Student: The target is a bacterial tRNA (guanine-N(1)-)-methyltransferase C-terminal domain-containing protein.

Target sequence: MPQEPGVGRKLIYLALVHYPVLNRHGELIASAITNLDIHDIARLARTYELSAYYLVTPLPDQQVLARRLVDHWLEGAGGGINPDRREAMGLIRIAGDIEKVRSEINLETGRSVLVYATTARKWPNSIDWPSLRKKIEDQGRDSVLLLFGTASGFDNSVLESVDGVISPIEGNREYNHLPARGAVAITLDRLLGDRN

Starting minibinder: GLAEKIIKDIEKALKSLIKKADKATKNQLFRKQYLYETKEGIIDVTIEVFKNAAENRAEVSILIELVGYATDDDFEIEIEFDVPLN

Backbone model:
Amino acid sequence: MPQEPGVGRKLIYLALVHYPVLNRHGELIASAITNLDIHDIARLARTYELSAYYLVTPLPDQQVLARRLVDHWLEGAGGGINPDRREAMGLIRIAGDIEKVRSEINLETGRSVLVYATTARKWPNSIDWPSLRKKIEDQGRDSVLLLFGTASGFDNSVLESVDGVISPIEGNREYNHLPARGAVAITLDRLLGDRN
Amino acid sequence: GLAEKIIKDIEKALKSLIKKADKATKNQLFRKQYLYETKEGIIDVTIEVFKNAAENRAEVSILIELVGYATDDDFEIEIEFDVPLN
Repeated sequence: MPQEPGVGRKLIYLALVHYPVLNRHGELIASAITNLDIHDIARLARTYELSAYYLVTPLPDQQVLARRLVDHWLEGAGGGINPDRREAMGLIRIAGDIEKVRSEINLETGRSVLVYATTARKWPNSIDWPSLRKKIEDQGRDSVLLLFGTASGFDNSVLESVDGVISPIEGNREYNHLPARGAVAITLDRLLGDRN
Repeated sequence: GLAEKIIKDIEKALKSLIKKADKATKNQLFRKQYLYETKEGIIDVTIEVFKNAAENRAEVSILIELVGYATDDDFEIEIEFDVPLN
């Protein structure tokens, strides 16, 4: 398929998902969209040349808040002062749920979408990092959507619905409580970064 | 100044959100967010009150974040505490 090189043509998408996620009690919530997550993950997505960065929430007031925060850098004073940040913020899209994200990518690319979720939990038949990287490098025409949970992570319904669950990011021990921004950084570098 | 305005907004929001949590009969999250434009960047304040119905308590979280324009002198402050309800 003919694509112009050098213009965000990696067909890799990222979604930061605010619902359905779990609070510290294991109960379903829609978590708050926060400005640091928006900015740090947008900068990561731009650095690794992702096609788009989705903010996913079903709550209309959170969608409005997200648009205001992003538009401050796209159309407001922030972008005039910091044009590099404006460029990163330009990757951001807002969607009501994960299925909407999948359908938008399918429509805009004409490609099937493979969805992979991150998790701190051990999950049956998870895909290891070298295998997923190879699959992304060999992917041909598929689009890839990487899902990241907020708060205490995804409800089981998300992990049960995806095309694959990625093996947890583990250091040397059992501690695995990375903030979402950290999980995004490590994931993108493992899958897309230069190995040396 | 701005610090006094932020504190006043937080106090007003807490009173309102705790009152909603007191009335709620199920586990439920209430939220209020504010944005403040400054010469240095955007301050956003997120106040959340979660009704823990089983314990009849409000679990409060206040997150204050700064994202700077010309510098990456970002910061966040998180305050958490619980309040018993009627």

Tutor: All structures and binding outcomes here are computed predictions, not laboratory measurements.

Student: What happens with E65F+D82L in the binder? E65 rests on target L36 and hydrogen-bonds to the backbone of N35 and L36, while D82 has no lasting contact.

Tutor: Predicted affinity falls sharply. F65 lies against target N35, L36 and H39, and binder L82 stays out of contact. Phenylalanine cannot make glutamate's hydrogen bonds, which is the likely cost, though D82L may contribute.

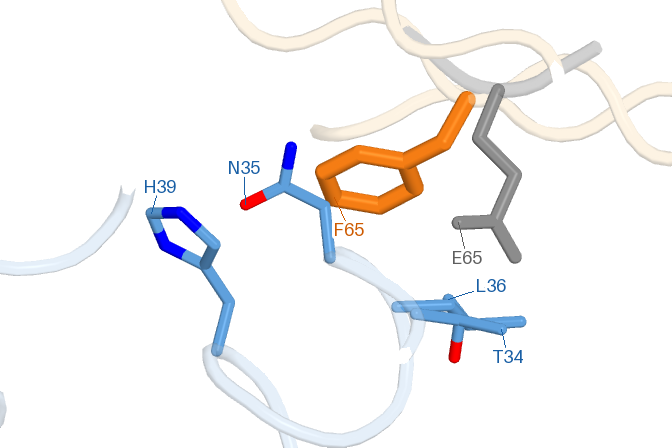
E65F beside target T34, N35, L36 and H39, with the old side chain gray, the new one orange and target residues blue. Throughout, dashed lines are the polar contacts of just the one model drawn; the text follows the consensus of the predictions, so the two can differ.

Student: And D44E+E65K? It replaces the same glutamate, along with D44, which only grazes target T34 and N35.

Tutor: Predicted binding is essentially unchanged. E44 reaches both residues and hydrogen-bonds to the target's N35 backbone, while K65 bonds to target T34 and touches L36. These new bonds may offset those lost.

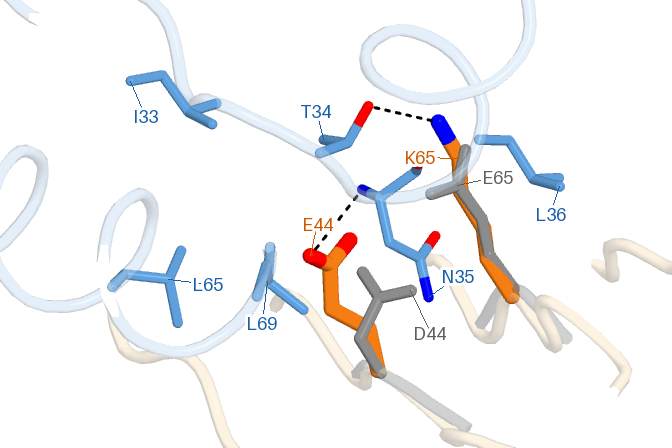
D44E+E65K with target T34, N35 and L36.

Student: Binder L63 sits against target T34. What does L63I do?

Tutor: It makes little predicted difference. I63 has no stable contact with the target, so the T34 contact seems dispensable here.

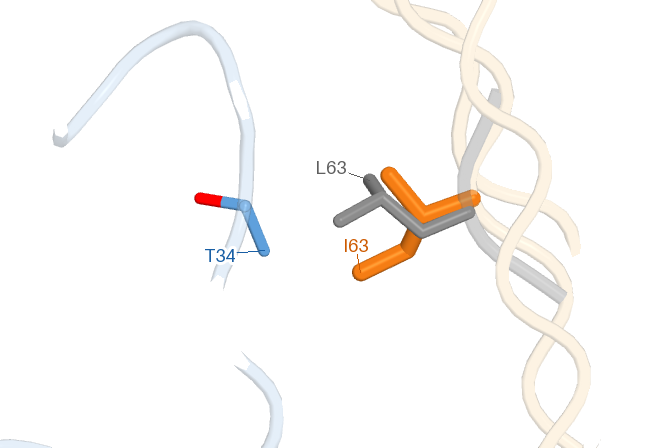
L63I next to target T34.

Student: On the same strand, V67 nestles among target N35, L36, H39 and W73. How does V67T fare?

Tutor: Predicted binding is reduced. T67 hydrogen-bonds to target N35 and keeps H39, but loses L36 and W73. The hydroxyl probably cannot repay that lost nonpolar contact.

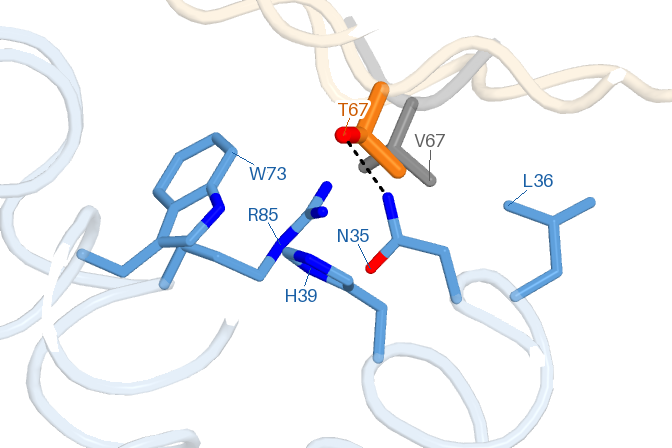
V67T among target N35, L36, H39 and W73.

Student: What about A70E, at a binder loop position with no regular partner?

Tutor: Predicted affinity holds level. The glutamate finds no partner either, which probably explains it.

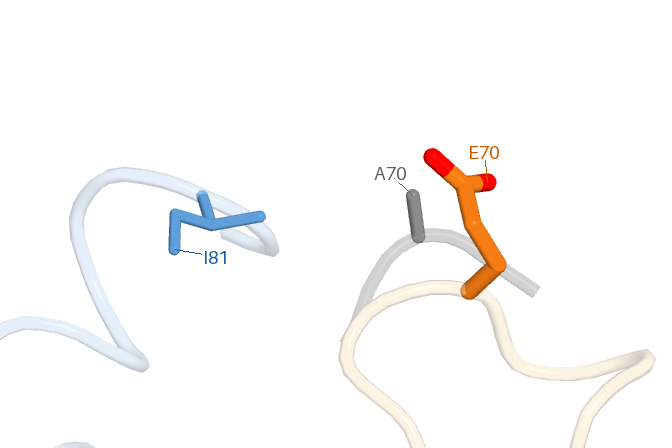
A70E near target I81.

Student: In L35R+E80S, the leucine on the binder's first strand touches target L65, R68 and L69, and the glutamate just brushes target R24. What follows?

Tutor: A predicted loss. R35 contacts target L69 and H72 but leaves L65 and R68, and S80 makes no consistent contact. That leucine-bearing helix may prefer a nonpolar neighbor, although the two changes cannot be separated.

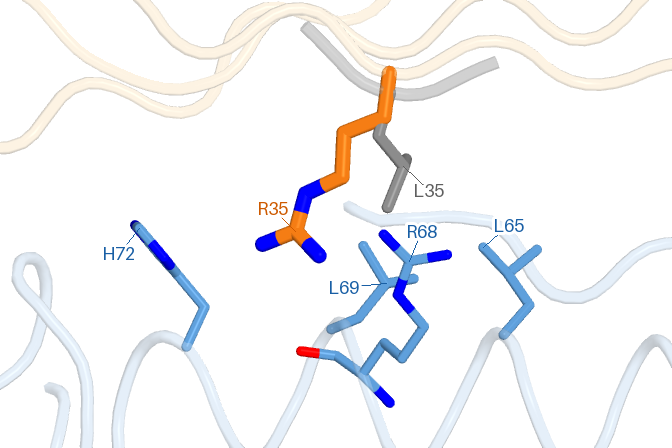
L35R against target L65, R68, L69 and H72.

Student: What if V67D replaces the valine that meets target N35, L36, H39 and W73?

Tutor: The predicted loss is large. D67 hydrogen-bonds to target N35 and H39 and forms a salt bridge with R85, yet gives up L36 and W73, as threonine does. Partly burying a charge probably costs more than those bonds return.

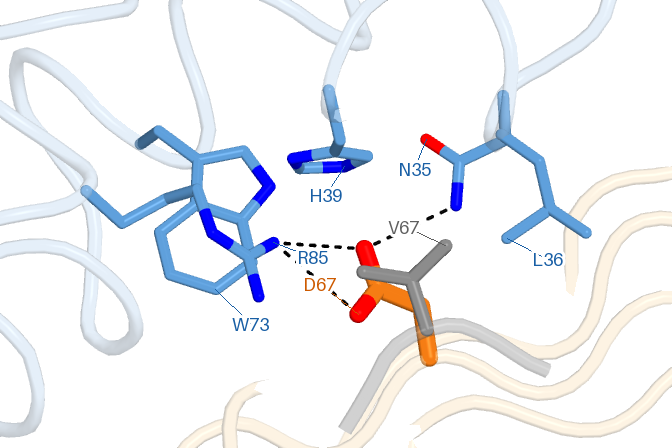
V67D with target N35, L36, H39, W73 and R85.

Student: How about Q33E+E59S? Q33 hydrogen-bonds to target Q62 and the I33 backbone, and touches L65. Binder E59 forms a salt bridge with target R24 and a hydrogen bond with H25.

Tutor: Predicted affinity falls. E33 keeps target Q62 and L65 but loses the backbone bond, plausibly because glutamate lacks glutamine's amide donor. The short S59 loses both of its polar links. Either change could be responsible.

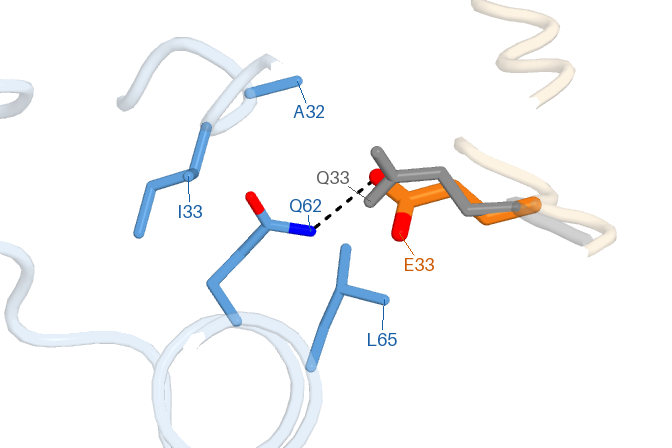
Q33E beside target A32, I33, Q62 and L65.

Student: What does D44R do alone, given the aspartate's faint contact with target T34 and N35?

Tutor: Predicted binding is greatly reduced. The complex cannot be modelled reliably, so there are no new contacts to interpret. Arginine's length or charge may not fit there, but that is conjecture.

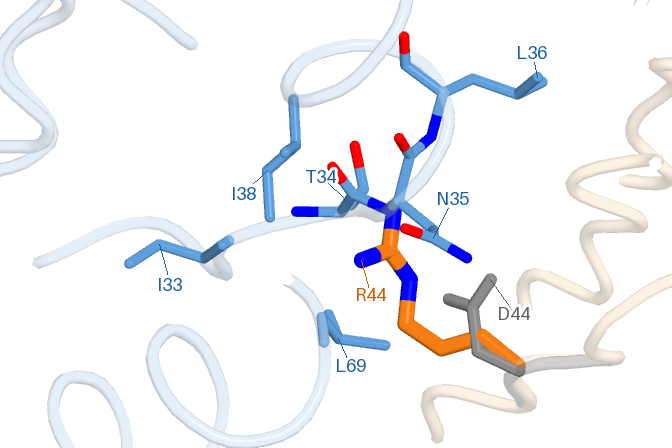
D44R laid onto the earlier design's pose, near target T34, N35, L36 and L69.

Student: On the binder's fourth strand, E76 touches target L36 and pairs with R181. What comes of E76D?

Tutor: There is no real predicted change. The shorter D76 keeps target L36 and drops the salt bridge, suggesting that the bridge is not essential.

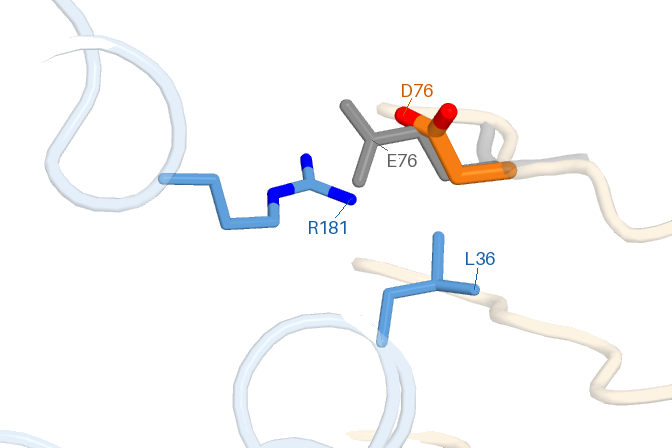
E76D with target L36 and R181.

Student: And R31W+E76W? Besides that glutamate, it replaces R31, which touches target A32 and hydrogen-bonds to the A30 backbone.

Tutor: Predicted affinity drops steeply. W31 contacts target A32, L59 and Q62 without the backbone bond, and W76 keeps only target L36. Since E76D tolerates losing the salt bridge, the lost arginine bond or the bulk of either tryptophan is a likelier cause.

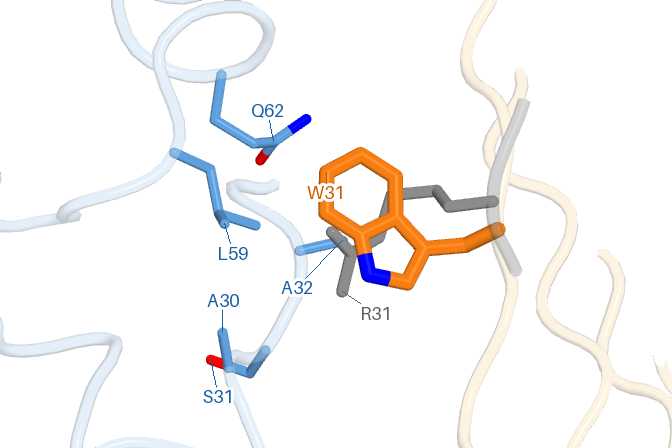
R31W among target A30, A32, L59 and Q62.

Student: What about I42V+E65M? I42 leans on target H72 and W73, and E65 holds the target backbone at N35 and L36.

Tutor: This variant gives a predicted loss. V42 keeps both ring contacts, while M65 touches target T34 and L36 without hydrogen bonds. With the phenylalanine and lysine variants, that suggests polar bonds to this segment matter, though none isolates position 65.

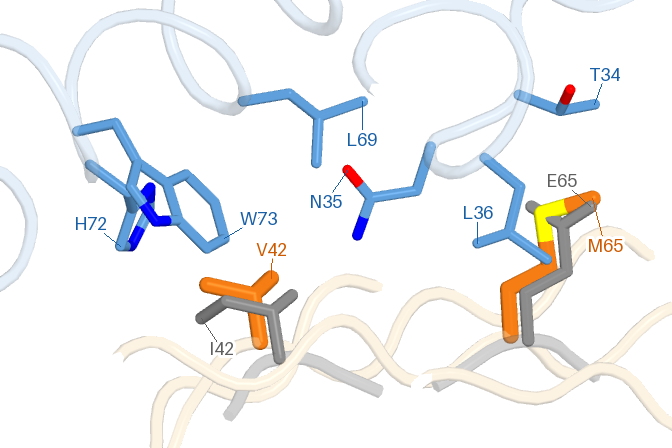
I42V+E65M with target T34, N35, L36, H72 and W73.

Student: E37N+I42Y changes that isoleucine and binder E37, which also lies against target H72. What is the result?

Tutor: Predicted binding stays about the same. Y42 hydrogen-bonds to target N35, H39 and W73, but N37 scarcely reaches target H72, and binder Q33 loses its backbone bond. Gains and losses may cancel. The starting sequence remains the working design.

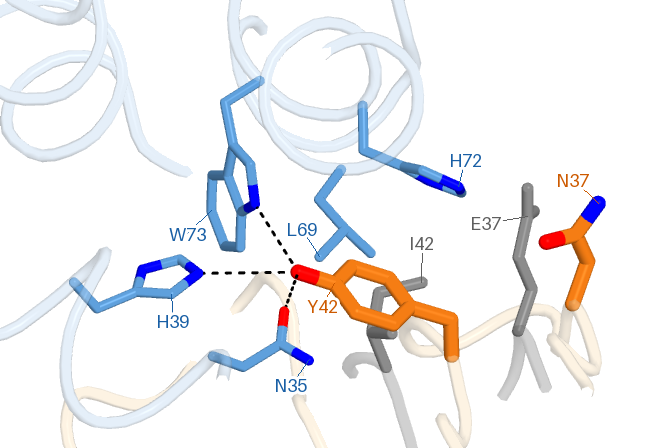
E37N+I42Y near target N35, H39, H72 and W73.

Student: How does L29E+G68P fare? On the first strand L29 skims target A30, and on the third G68 skims target W73.

Tutor: Predicted binding is improved, and this variant becomes the working design. E29 only grazes target I29, and P68 still hardly meets W73, so their contacts don't explain the gain. Elsewhere, binder D44 gains a hydrogen bond to target N35, and binder E65 settles against T34 and N35, while binder L35 and V67 lose some contact. Proline might stiffen the backbone, but neither change can be credited alone.

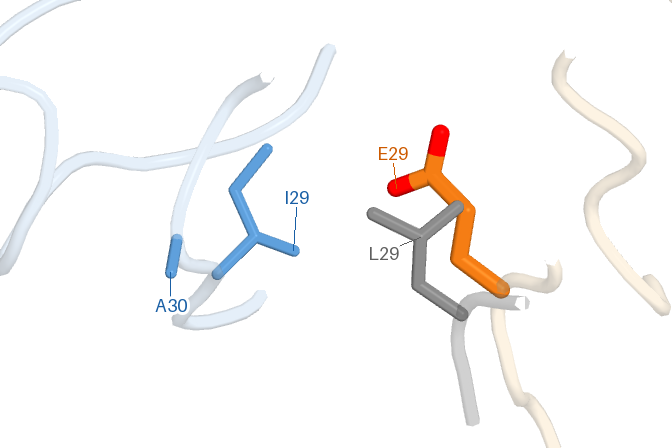
L29E beside target I29 and A30.

Student: Binder D44 now touches and hydrogen-bonds to target N35. What does D44L do?

Tutor: Predicted affinity rises, and the change joins the working design. L44 gives up the hydrogen bond but fits against target T34, N35 and L65. Leucine probably fills a partly nonpolar space better than the charged side chains tried there.

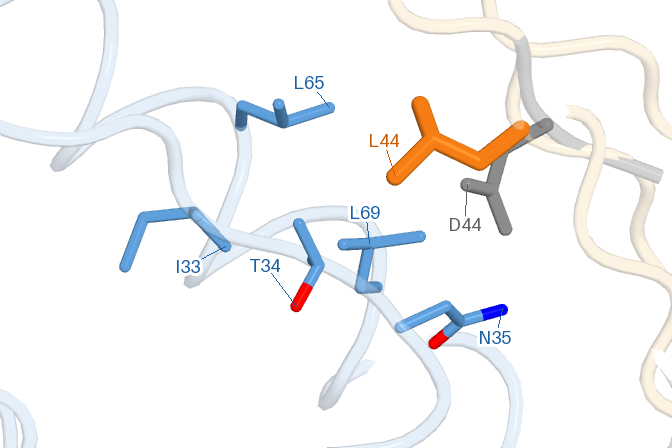
D44L among target T34, N35, L65 and L69.

Student: What does A70E do in this working design, where the alanine lightly brushes target I81?

Tutor: Predicted binding is about unchanged, so alanine stays. E70 rests on target I81, and binder Y69 gains a hydrogen bond to target H72 as binder E37 loses one. As before, position 70 seems peripheral.

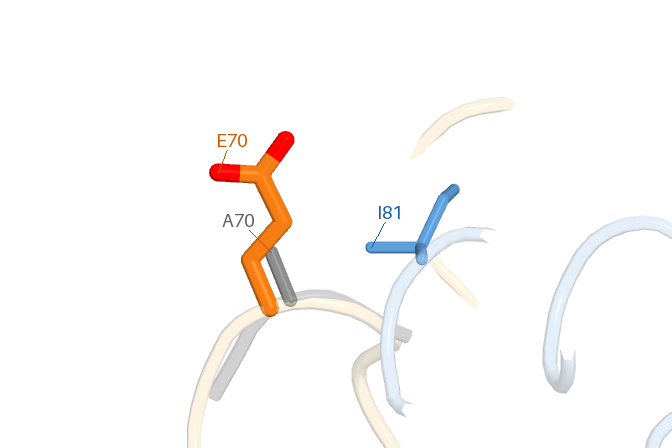
A70E in the working design, next to target I81.

Student: Which design comes out best overall?

Tutor: The one carrying L29E+D44L+G68P, with a large predicted gain over the start and a confidently modelled interface.

Final sequence: GLAEKIIKDIEKALKSLIKKADKATKNQEFRKQYLYETKEGIILVTIEVFKNAAENRAEVSILIELVPYATDDDFEIEIEFDVPLN

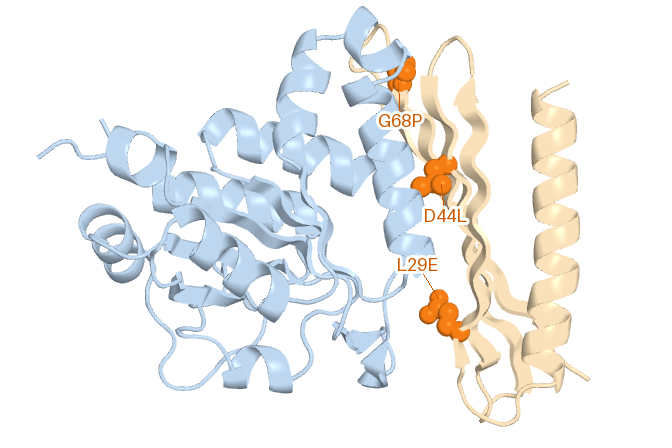
The final complex, with the target pale blue, the binder pale orange and the side chains of L29E+D44L+G68P as orange spheres.

Student: So what does this target want from a binder?

Tutor: The predictions favor a sheet that meets target T34, N35 and L36 with both nonpolar packing and hydrogen bonds. The clearest evidence, from single changes, supports leucine at binder position 44 and valine at 67, the latter also reaching target H39 and W73.

Paired changes suggest keeping side chains that bond to the target's backbone: binder R31 to A30, Q33 to I33, and E65 to N35 and L36. With the same caveat, they favor binder L35 against the target helix at R68 and L69, binder E59 beside target R24 and H25, and binder E29 and P68 together. Binder Y69 covers target W73, G78 and I81, but its importance is untested.

The predictions tolerate L63I, A70E and E76D. They disfavor arginine at binder position 44, threonine or aspartate at 67 and, less certainly, trading hydrogen bonds to the target's backbone for nonpolar bulk at 31 or 65.